# Designing a nanobody against the YcgL domain protein Metal_3596

The surface covered by the binder was a set of β-strands and their neighbouring loops on Metal_3596, a YcgL domain-containing protein from Methylomicrobium. It offered aromatic and aliphatic side chains, with charged residues around them. The binder was a nanobody of 119 residues.

Target sequence: MHCFIYKSLQKQDLYLFLRNQDDFSCLPEALKASLGRMEFVFSLEVTPERKLASADPVSVINNLNERGYFLQLPPVLTKPATLQ

Starting nanobody: EVQLQESGGGLVQAGGSLRLSCAASGRISSDYTVGWFRQAPGKEREFVAEIDLSDGKTYYADSVKGRFTISRDNAKNTVYLQMNSLKPEDTAVYYCAALNLAKLISLYWGQGTQVTVSS

Here is the predicted structure of the unmutated complex.
């Protein structure tokens, strides 16, 4: 599946995958408002076999088909669950 | 971490050609997509071309399609942008960028190389 990756200019490490280039209309209005300005990065072919660090590629494909977008949130900087 | 260094920019007459190089200091694996952006003074940075190192697929902005070709040399850890039939509107600073998708999504940028096309 071909998609389009955007990076937030305001929020660090926030990436958005769109099914259709520049089609932000598929986003809920509250989400669109909260994302601010986004810069196009690259086109991407996502297959079920593609390695994605923080997402299941099949889940990404399903979200793109069902909603037109997939939002990659920045990693949560939490303490490791280590009670030593 | 990947560090990118562009080279090959310069002054060229309209209709001429240049080849830009993007050399990486870290290992660029099949997990990367590498490409070129450009920014003219007073304008937003715009996408030019990319190559997905996992499958060799390439994508181009409409404004450069048919004139620019992106390629790679895995042995040299380098990506090239061949720019033919250059026009004054191609004048910009050209940036190399690399996106890693197999780890935490990480985007790396080079420092830029100036391309000036005179009429």
């Amino acid at each position: 599946m071909h998609c389009f990756i955007y990076k937030s200019l305001q929020k660090q490490d926030l990436y958005l995958f769109l099914r259709n280039q520049d089609d932000f209309s598929c986003l809920p209005e509250a989400l669109k408002a909260s994302l601010g300005r986004m810069e196009f990065v690259f086109s991407l072919e996502v297959t079920p076999e593609r390695k994605l660090a923080s997402a299941d590629p099949v889940s990404v494909i399903n979200n793109l088909n069902e909603r037109g977008y997939f939002l990659q949130l920045p990693p949560v900087l939490t303490k490791p669950a280590t009670l030593q | 971490e990947v560090q990118l260094q562009e080279s090959g920019g310069g002054l060229v007459q309209a209709g001429g050609s240049l080849r830009l190089s993007c050399a990486a200091s870290g290992r660029i694996s099949s997990d990367y997509t590498v490409g070129w952006f450009r920014q003219a003074p007073g304008k937003e940075r715009e996408f030019v071309a990319e190559i997905d190192l996992s499958d060799g697929k390439t994508y181009y902005a409409d404004s450069v399609k048919g004139r620019f070709t992106i390629s790679r040399d895995n042995a040299k850890n380098t990506v090239y942008l061949q720019m033919n039939s250059l026009k004054p509107e191609d004048t910009a600073v050209y940036y190399c960028a690399a996106l890693n998708l197999a780890k935490l999504i990480s985007l790396y940028w080079g420092q830029g190389t100036q391309v000036t096309v005179s009429s």

Residues are numbered sequentially along each chain, not by an antibody scheme, and every mutation was in the nanobody. All structures and changes in binding were computed, not measured. Each step was built on, and compared with, the working design, meaning the best one up to that point.

## 1. Glu50Gln/Asp52Tyr/Ala102Phe

Glu50Gln/Asp52Tyr/Ala102Phe was predicted to bind far more loosely than the starting design. In CDR2, Glu50 had hydrogen-bonded to the backbone of target Ser43, and Asp52 had formed a salt bridge with target Arg50. Ala102 in CDR3 had rested against target Lys51. The variant could not be placed reliably, so the lost charges and added bulk were both only suspects.

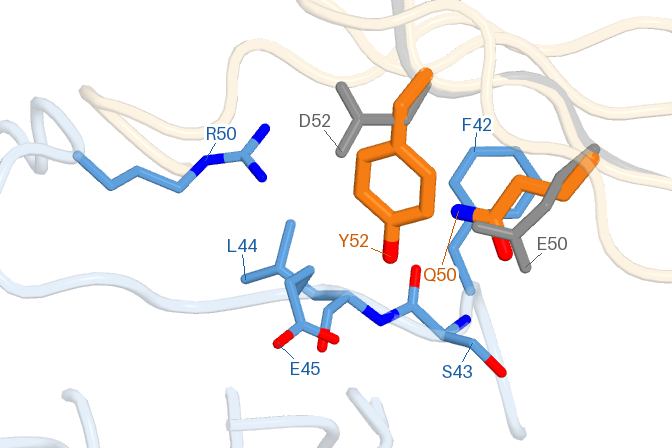
Asp52Tyr/Glu50Gln overlaid on the earlier pose near target Phe42, Ser43 and Arg50, with old side chains gray, new ones orange and target residues blue. Throughout, dashed lines are the polar contacts of just the one model drawn; the text follows the consensus of the predictions, so the two can differ.

## 2. Ile28Thr/Leu99Gln/Ala102Leu

Ile28Thr/Leu99Gln/Ala102Leu greatly hurt predicted binding. Ile28 in CDR1 had made no lasting contact, whereas Leu99 in CDR3 had packed against target Phe42. A polar amide may have suited that ring poorly, or leucine at 102 may have crowded target Lys51. No trustworthy pose emerged to settle the matter.

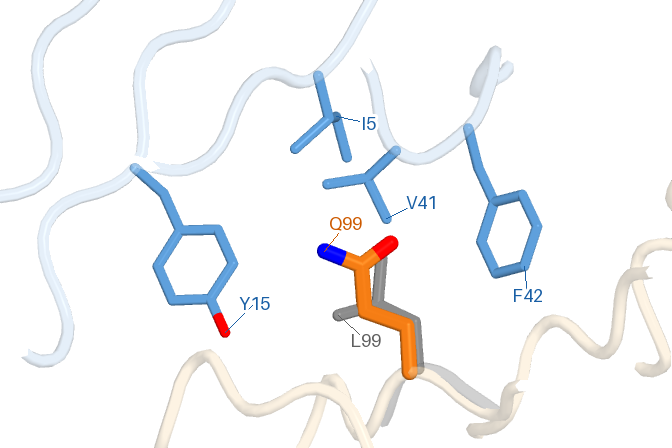
Leu99Gln overlaid on the earlier pose beside target Tyr15, Val41 and Phe42.

## 3. Thr33Lys/Leu99Gly/Leu101Asn

With Thr33Lys/Leu99Gly/Leu101Asn, modelled binding appeared sharply diminished, and the pose was uncertain. Thr33 in CDR1 and Leu99 had both covered target Phe42, while Leu101 in CDR3 had lain against target Leu44 and Leu52. Adding a charge while removing two leucines probably left this nonpolar patch poorly matched.

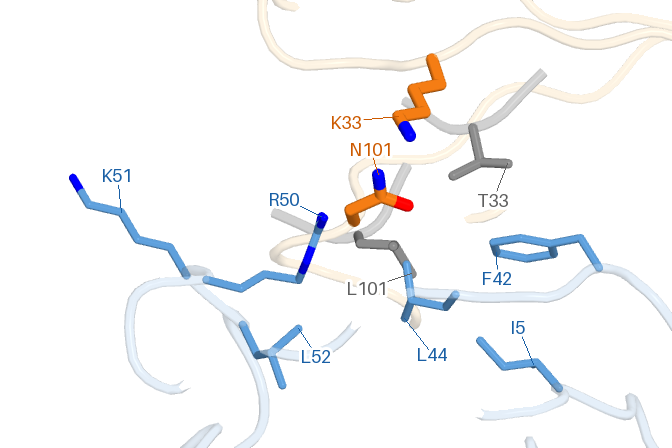
Leu101Asn/Thr33Lys near target Phe42, Leu44 and Leu52.

## 4. Gly35Gln/Ala97Ile/Leu99Val

Gly35Gln/Ala97Ile/Leu99Val gave a much looser predicted binder, with no dependable pose. Gly35 in CDR1 and Ala97 in CDR3 had only grazed target Phe42. Enlarging both while shortening Leu99 may have misshaped the pocket around that ring.

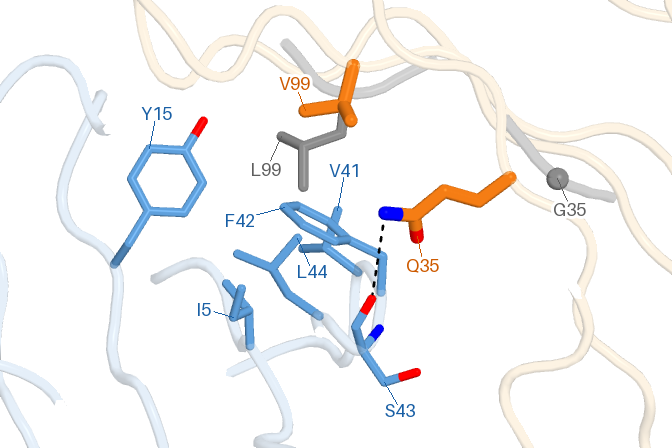
Leu99Val/Gly35Gln around target Val41 and Phe42.

## 5. Gly35Phe/Tyr59Thr/Ile105Trp

Gly35Phe/Tyr59Thr/Ile105Trp severely hurt computed binding. Tyr59 in CDR2 had hydrogen-bonded to target His2, and Ile105 in CDR3 had nestled against target Tyr15, Phe17 and Gln72. Threonine has less reach than tyrosine, and the two new rings may have lacked room, but the binder's position was too uncertain to tell.

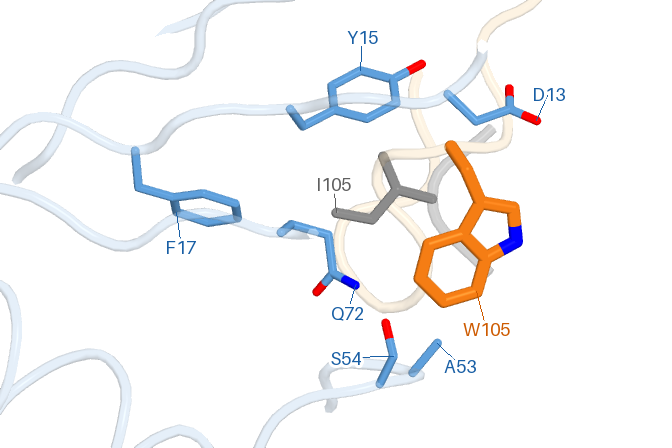
Ile105Trp overlaid on the earlier pose among target Tyr15, Phe17 and Gln72.

## 6. Leu99Gly/Lys103Asn/Ile105Pro

In the presence of Leu99Gly/Lys103Asn/Ile105Pro, predicted binding fell steeply and no clear pose remained. Lys103 had merely brushed target Ala53. Glycine removed the side chain that had met target Phe42, and proline restricts the backbone, so CDR3 may have lost both packing and shape.

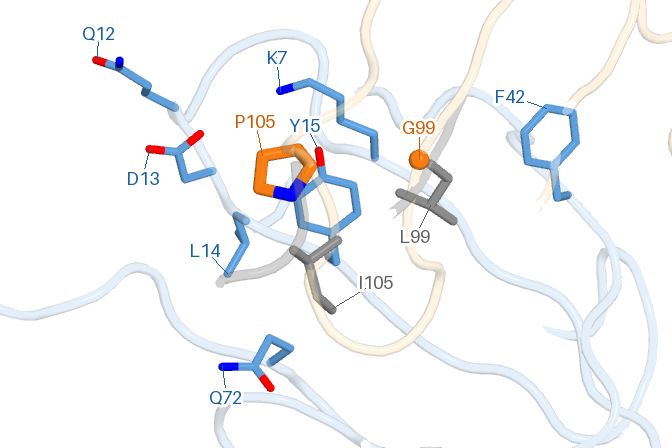
Ile105Pro/Leu99Gly overlaid on the earlier pose near target Tyr15, Phe42 and Gln72.

## 7. Lys57Arg

Lys57Arg alone produced a far looser binder in the prediction, without a reliable pose. Lys57 in CDR2 had made only faint contact with target Glu45, and arginine kept its charge. The contacts did not explain so large a loss.

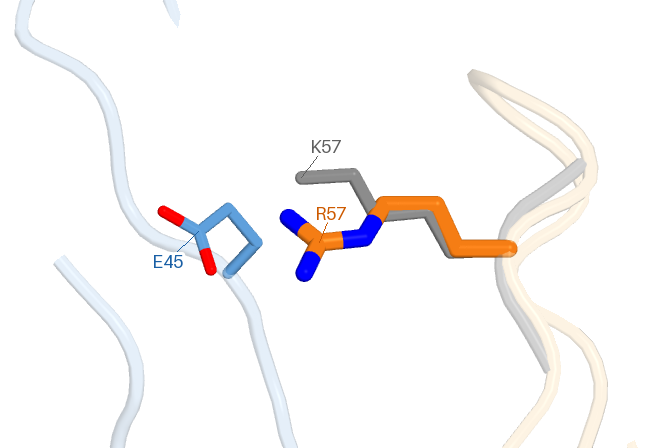
Lys57Arg overlaid on the earlier pose beside target Glu45.

## 8. Asp52Gly/Ser54Glu/Leu99Glu

Asp52Gly/Ser54Glu/Leu99Glu hurt modelled binding badly, leaving the placement unresolved. It removed the acid paired with target Arg50, added one at binder position 54, which had scarcely reached that arginine, and put another where Leu99 had met target Phe42. Burying a carboxylate against an aromatic ring is usually costly and may have contributed.

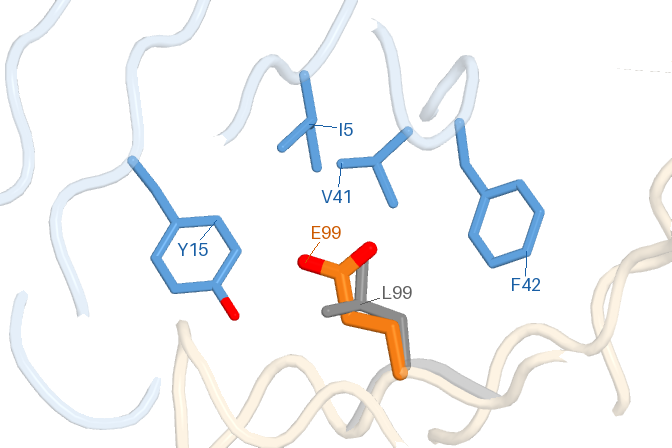
Leu99Glu overlaid on the earlier pose near target Tyr15, Val41 and Phe42.

## 9. Leu101Asn

With Leu101Asn alone, computed binding appeared greatly diminished, and no convincing pose was found. Besides packing against target Leu44 and Leu52, Leu101 had shared a backbone hydrogen bond with target Ala53. Asparagine could in principle keep that bond, which suggested that the hydrophobic side chain mattered. This mutation could also have accounted for the loss in step 3.

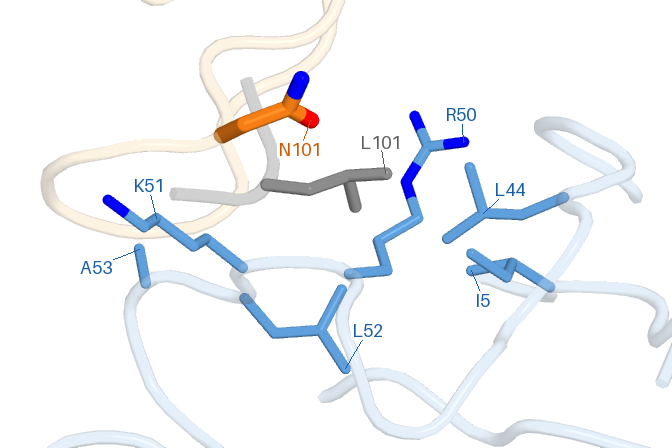
Leu101Asn beside target Leu44, Leu52 and Ala53.

## 10. Leu107Tyr

Leu107Tyr gave a looser predicted binder, though the drop was smaller than the preceding ones. Leu107 in CDR3 had fitted against target Lys7 and Val41. A longer, rigid ring perhaps suited that space less well, but the new pose was doubtful. The starting nanobody remained the working design.

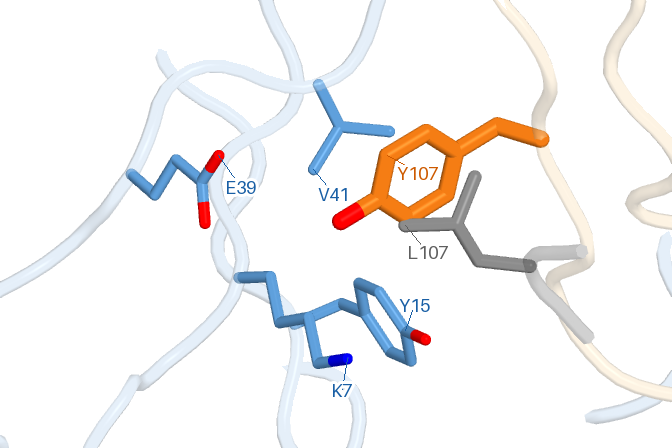
Leu107Tyr near target Lys7 and Val41.

## 11. Thr33Pro/Asp55Thr/Ser106Ala

Thr33Pro/Asp55Thr/Ser106Ala helped predicted binding and became the working design. Pro33 kept the contact with target Phe42 and also reached target Leu44. In CDR2, Thr55 packed against target Glu45, which Asp55 had hardly touched. In CDR3, Ala106 grazed target Tyr15 as serine had, while Leu107 gained a backbone hydrogen bond to that tyrosine. Wider nonpolar coverage and relief of repulsion between acids were both plausible causes.

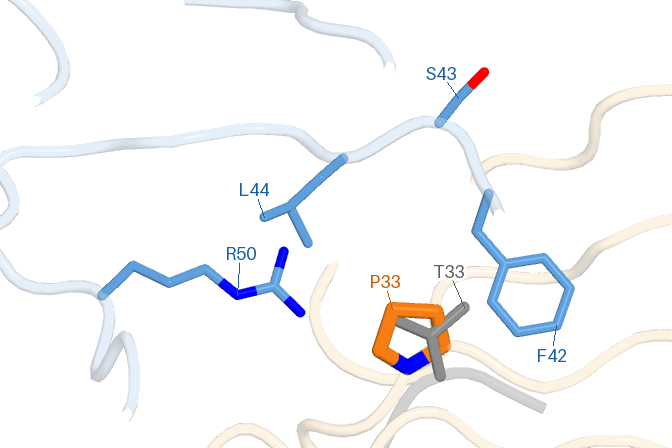
Thr33Pro beside target Phe42 and Leu44.

## 12. Ser54Arg/Lys103Arg/Leu107Val

With Ser54Arg/Lys103Arg/Leu107Val, modelled binding appeared far weaker, and the pose could not be trusted. Arginine at 54 may have repelled target Arg50, and the shorter Val107 may have lost hold of target Val41. Lys103 had by then been bonded backbone to backbone with the target's own Ser54, an interaction that arginine need not have disturbed.

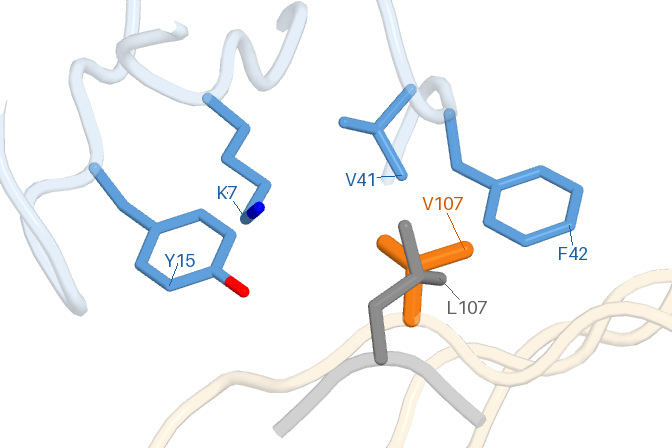
Leu107Val near target Lys7, Tyr15 and Val41.

## 13. Ser54Trp

Ser54Trp yielded a tighter predicted binder and was carried forward. Where serine had only skimmed target Arg50, tryptophan packed against it. An indole can lie along an arginine's chain and attract its positive charge, which likely outweighed the loss of the hydrogen bond from Tyr59 to target His2.

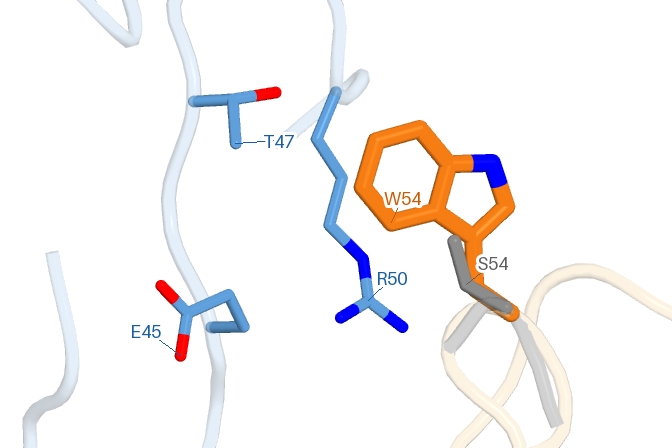
Ser54Trp beside target Arg50, with Glu45 and Thr47 also drawn.

## 14. Pro33Ile/Lys57Arg/Ile105Thr

Pro33Ile/Lys57Arg/Ile105Thr improved computed binding and was kept. Ile33 still covered target Phe42 and Leu44. Lys57 had by now formed a salt bridge with target Glu45; Arg57 instead hydrogen-bonded to target His2 and Ser43 and leaned on target Leu44. Thr105 traded isoleucine's packing for a backbone hydrogen bond to target Tyr15.

Elsewhere, Glu50 gained a hydrogen bond to target Ser43, Tyr59 gained one to target Gln21, and Leu99 reached target Tyr15. Asp31, Thr55 and Leu104 lost contacts with target Arg50, Glu45 and Pro75, respectively. Lys57Arg had fared badly in step 7, so either its effect depended on its surroundings or the other mutations compensated.

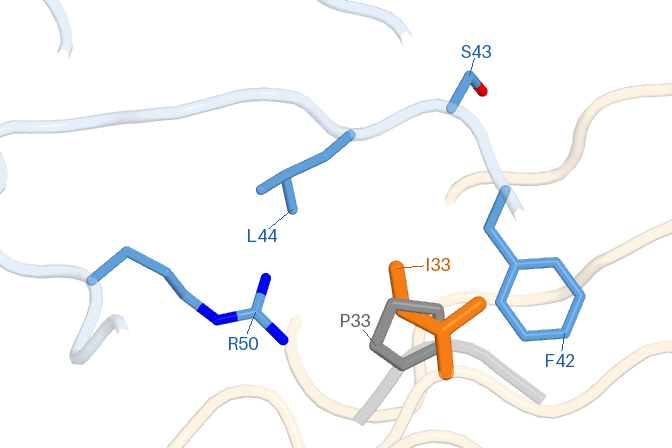
Pro33Ile next to target Phe42 and Leu44.

## 15. Thr55Asp/Ala97Val/Asn100Asp

In the presence of Thr55Asp/Ala97Val/Asn100Asp, predicted binding appeared enhanced, making this the working design. Val97 packed against target Phe42, which alanine had barely reached, while positions 55 and 100 made no steady contact before or after. Ile33, Trp54 and Leu107 lost packing against target Leu44, Glu49 and Tyr15, respectively. A snugger fit around target Phe42 was the simplest explanation, although valine was never tested alone.

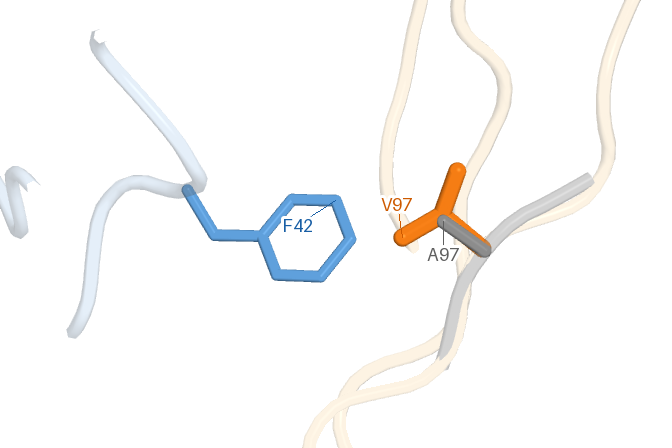
Ala97Val beside target Phe42.

## 16. Val34Met/Trp54Gly/Ala106Asn

Val34Met/Trp54Gly/Ala106Asn was predicted to bind more loosely and was not kept. Met34 in CDR1 grazed target Phe42 just as valine had, and Asn106 retained the backbone hydrogen bond from Ala106 to target Asp13. Gly54, however, gave up the packing against target Arg50. In light of step 13, this was the likeliest cause.

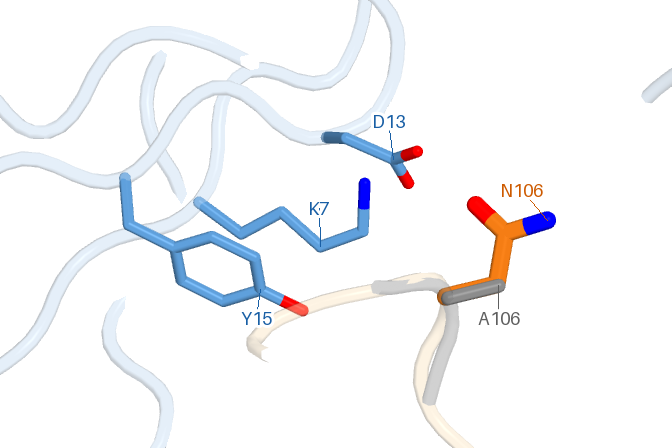
Ala106Asn near target Lys7, Asp13 and Tyr15.

## The resulting design and what this target wants

The best design came from step 15, with a confidently modelled interface and far better predicted binding than the start. It carried Thr33Ile/Ser54Trp/Lys57Arg/Ala97Val/Asn100Asp/Ile105Thr/Ser106Ala, position 55 having returned to aspartate.

Final nanobody: EVQLQESGGGLVQAGGSLRLSCAASGRISSDYIVGWFRQAPGKEREFVAEIDLWDGRTYYADSVKGRFTISRDNAKNTVYLQMNSLKPEDTAVYYCVALDLAKLTALYWGQGTQVTVSS

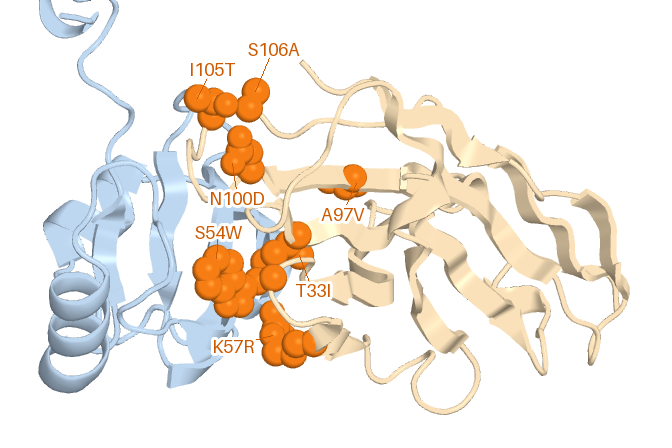
The final complex, with the target pale blue, the binder pale orange and side chains that differ from the start shown as orange spheres.

The predictions favored a close, nonpolar fit around target Phe42, supplied by Ile33, Val97, Leu99 and framework Phe47, with Phe37 on neighbouring target Val41. They also favored leucine at 101, against target Leu44 and Leu52, and at 107, against target Lys7 and Val41. Leu104 covered target Tyr15 and Phe17, while positions 105 and 106 contributed backbone hydrogen bonds.

Around this core, the favored designs met target Arg50 with an acid at 52 and tryptophan at 54. Polar Glu50 and Arg57 engaged target Ser43, though the arginine was accepted only in a later combination, and Tyr59 spanned target His2, Phe4 and Gln21. Framework Glu44 and Arg45 paired with target Arg37 and Glu39, but were never varied.

The clearest substitutions to avoid, according to the predictions, were asparagine at 101 and tyrosine at 107, each tested alone. Replacing Leu99 or Asp52, or enlarging Gly35 or Ala102, also accompanied large predicted losses, but always alongside other mutations, so those warnings were less certain.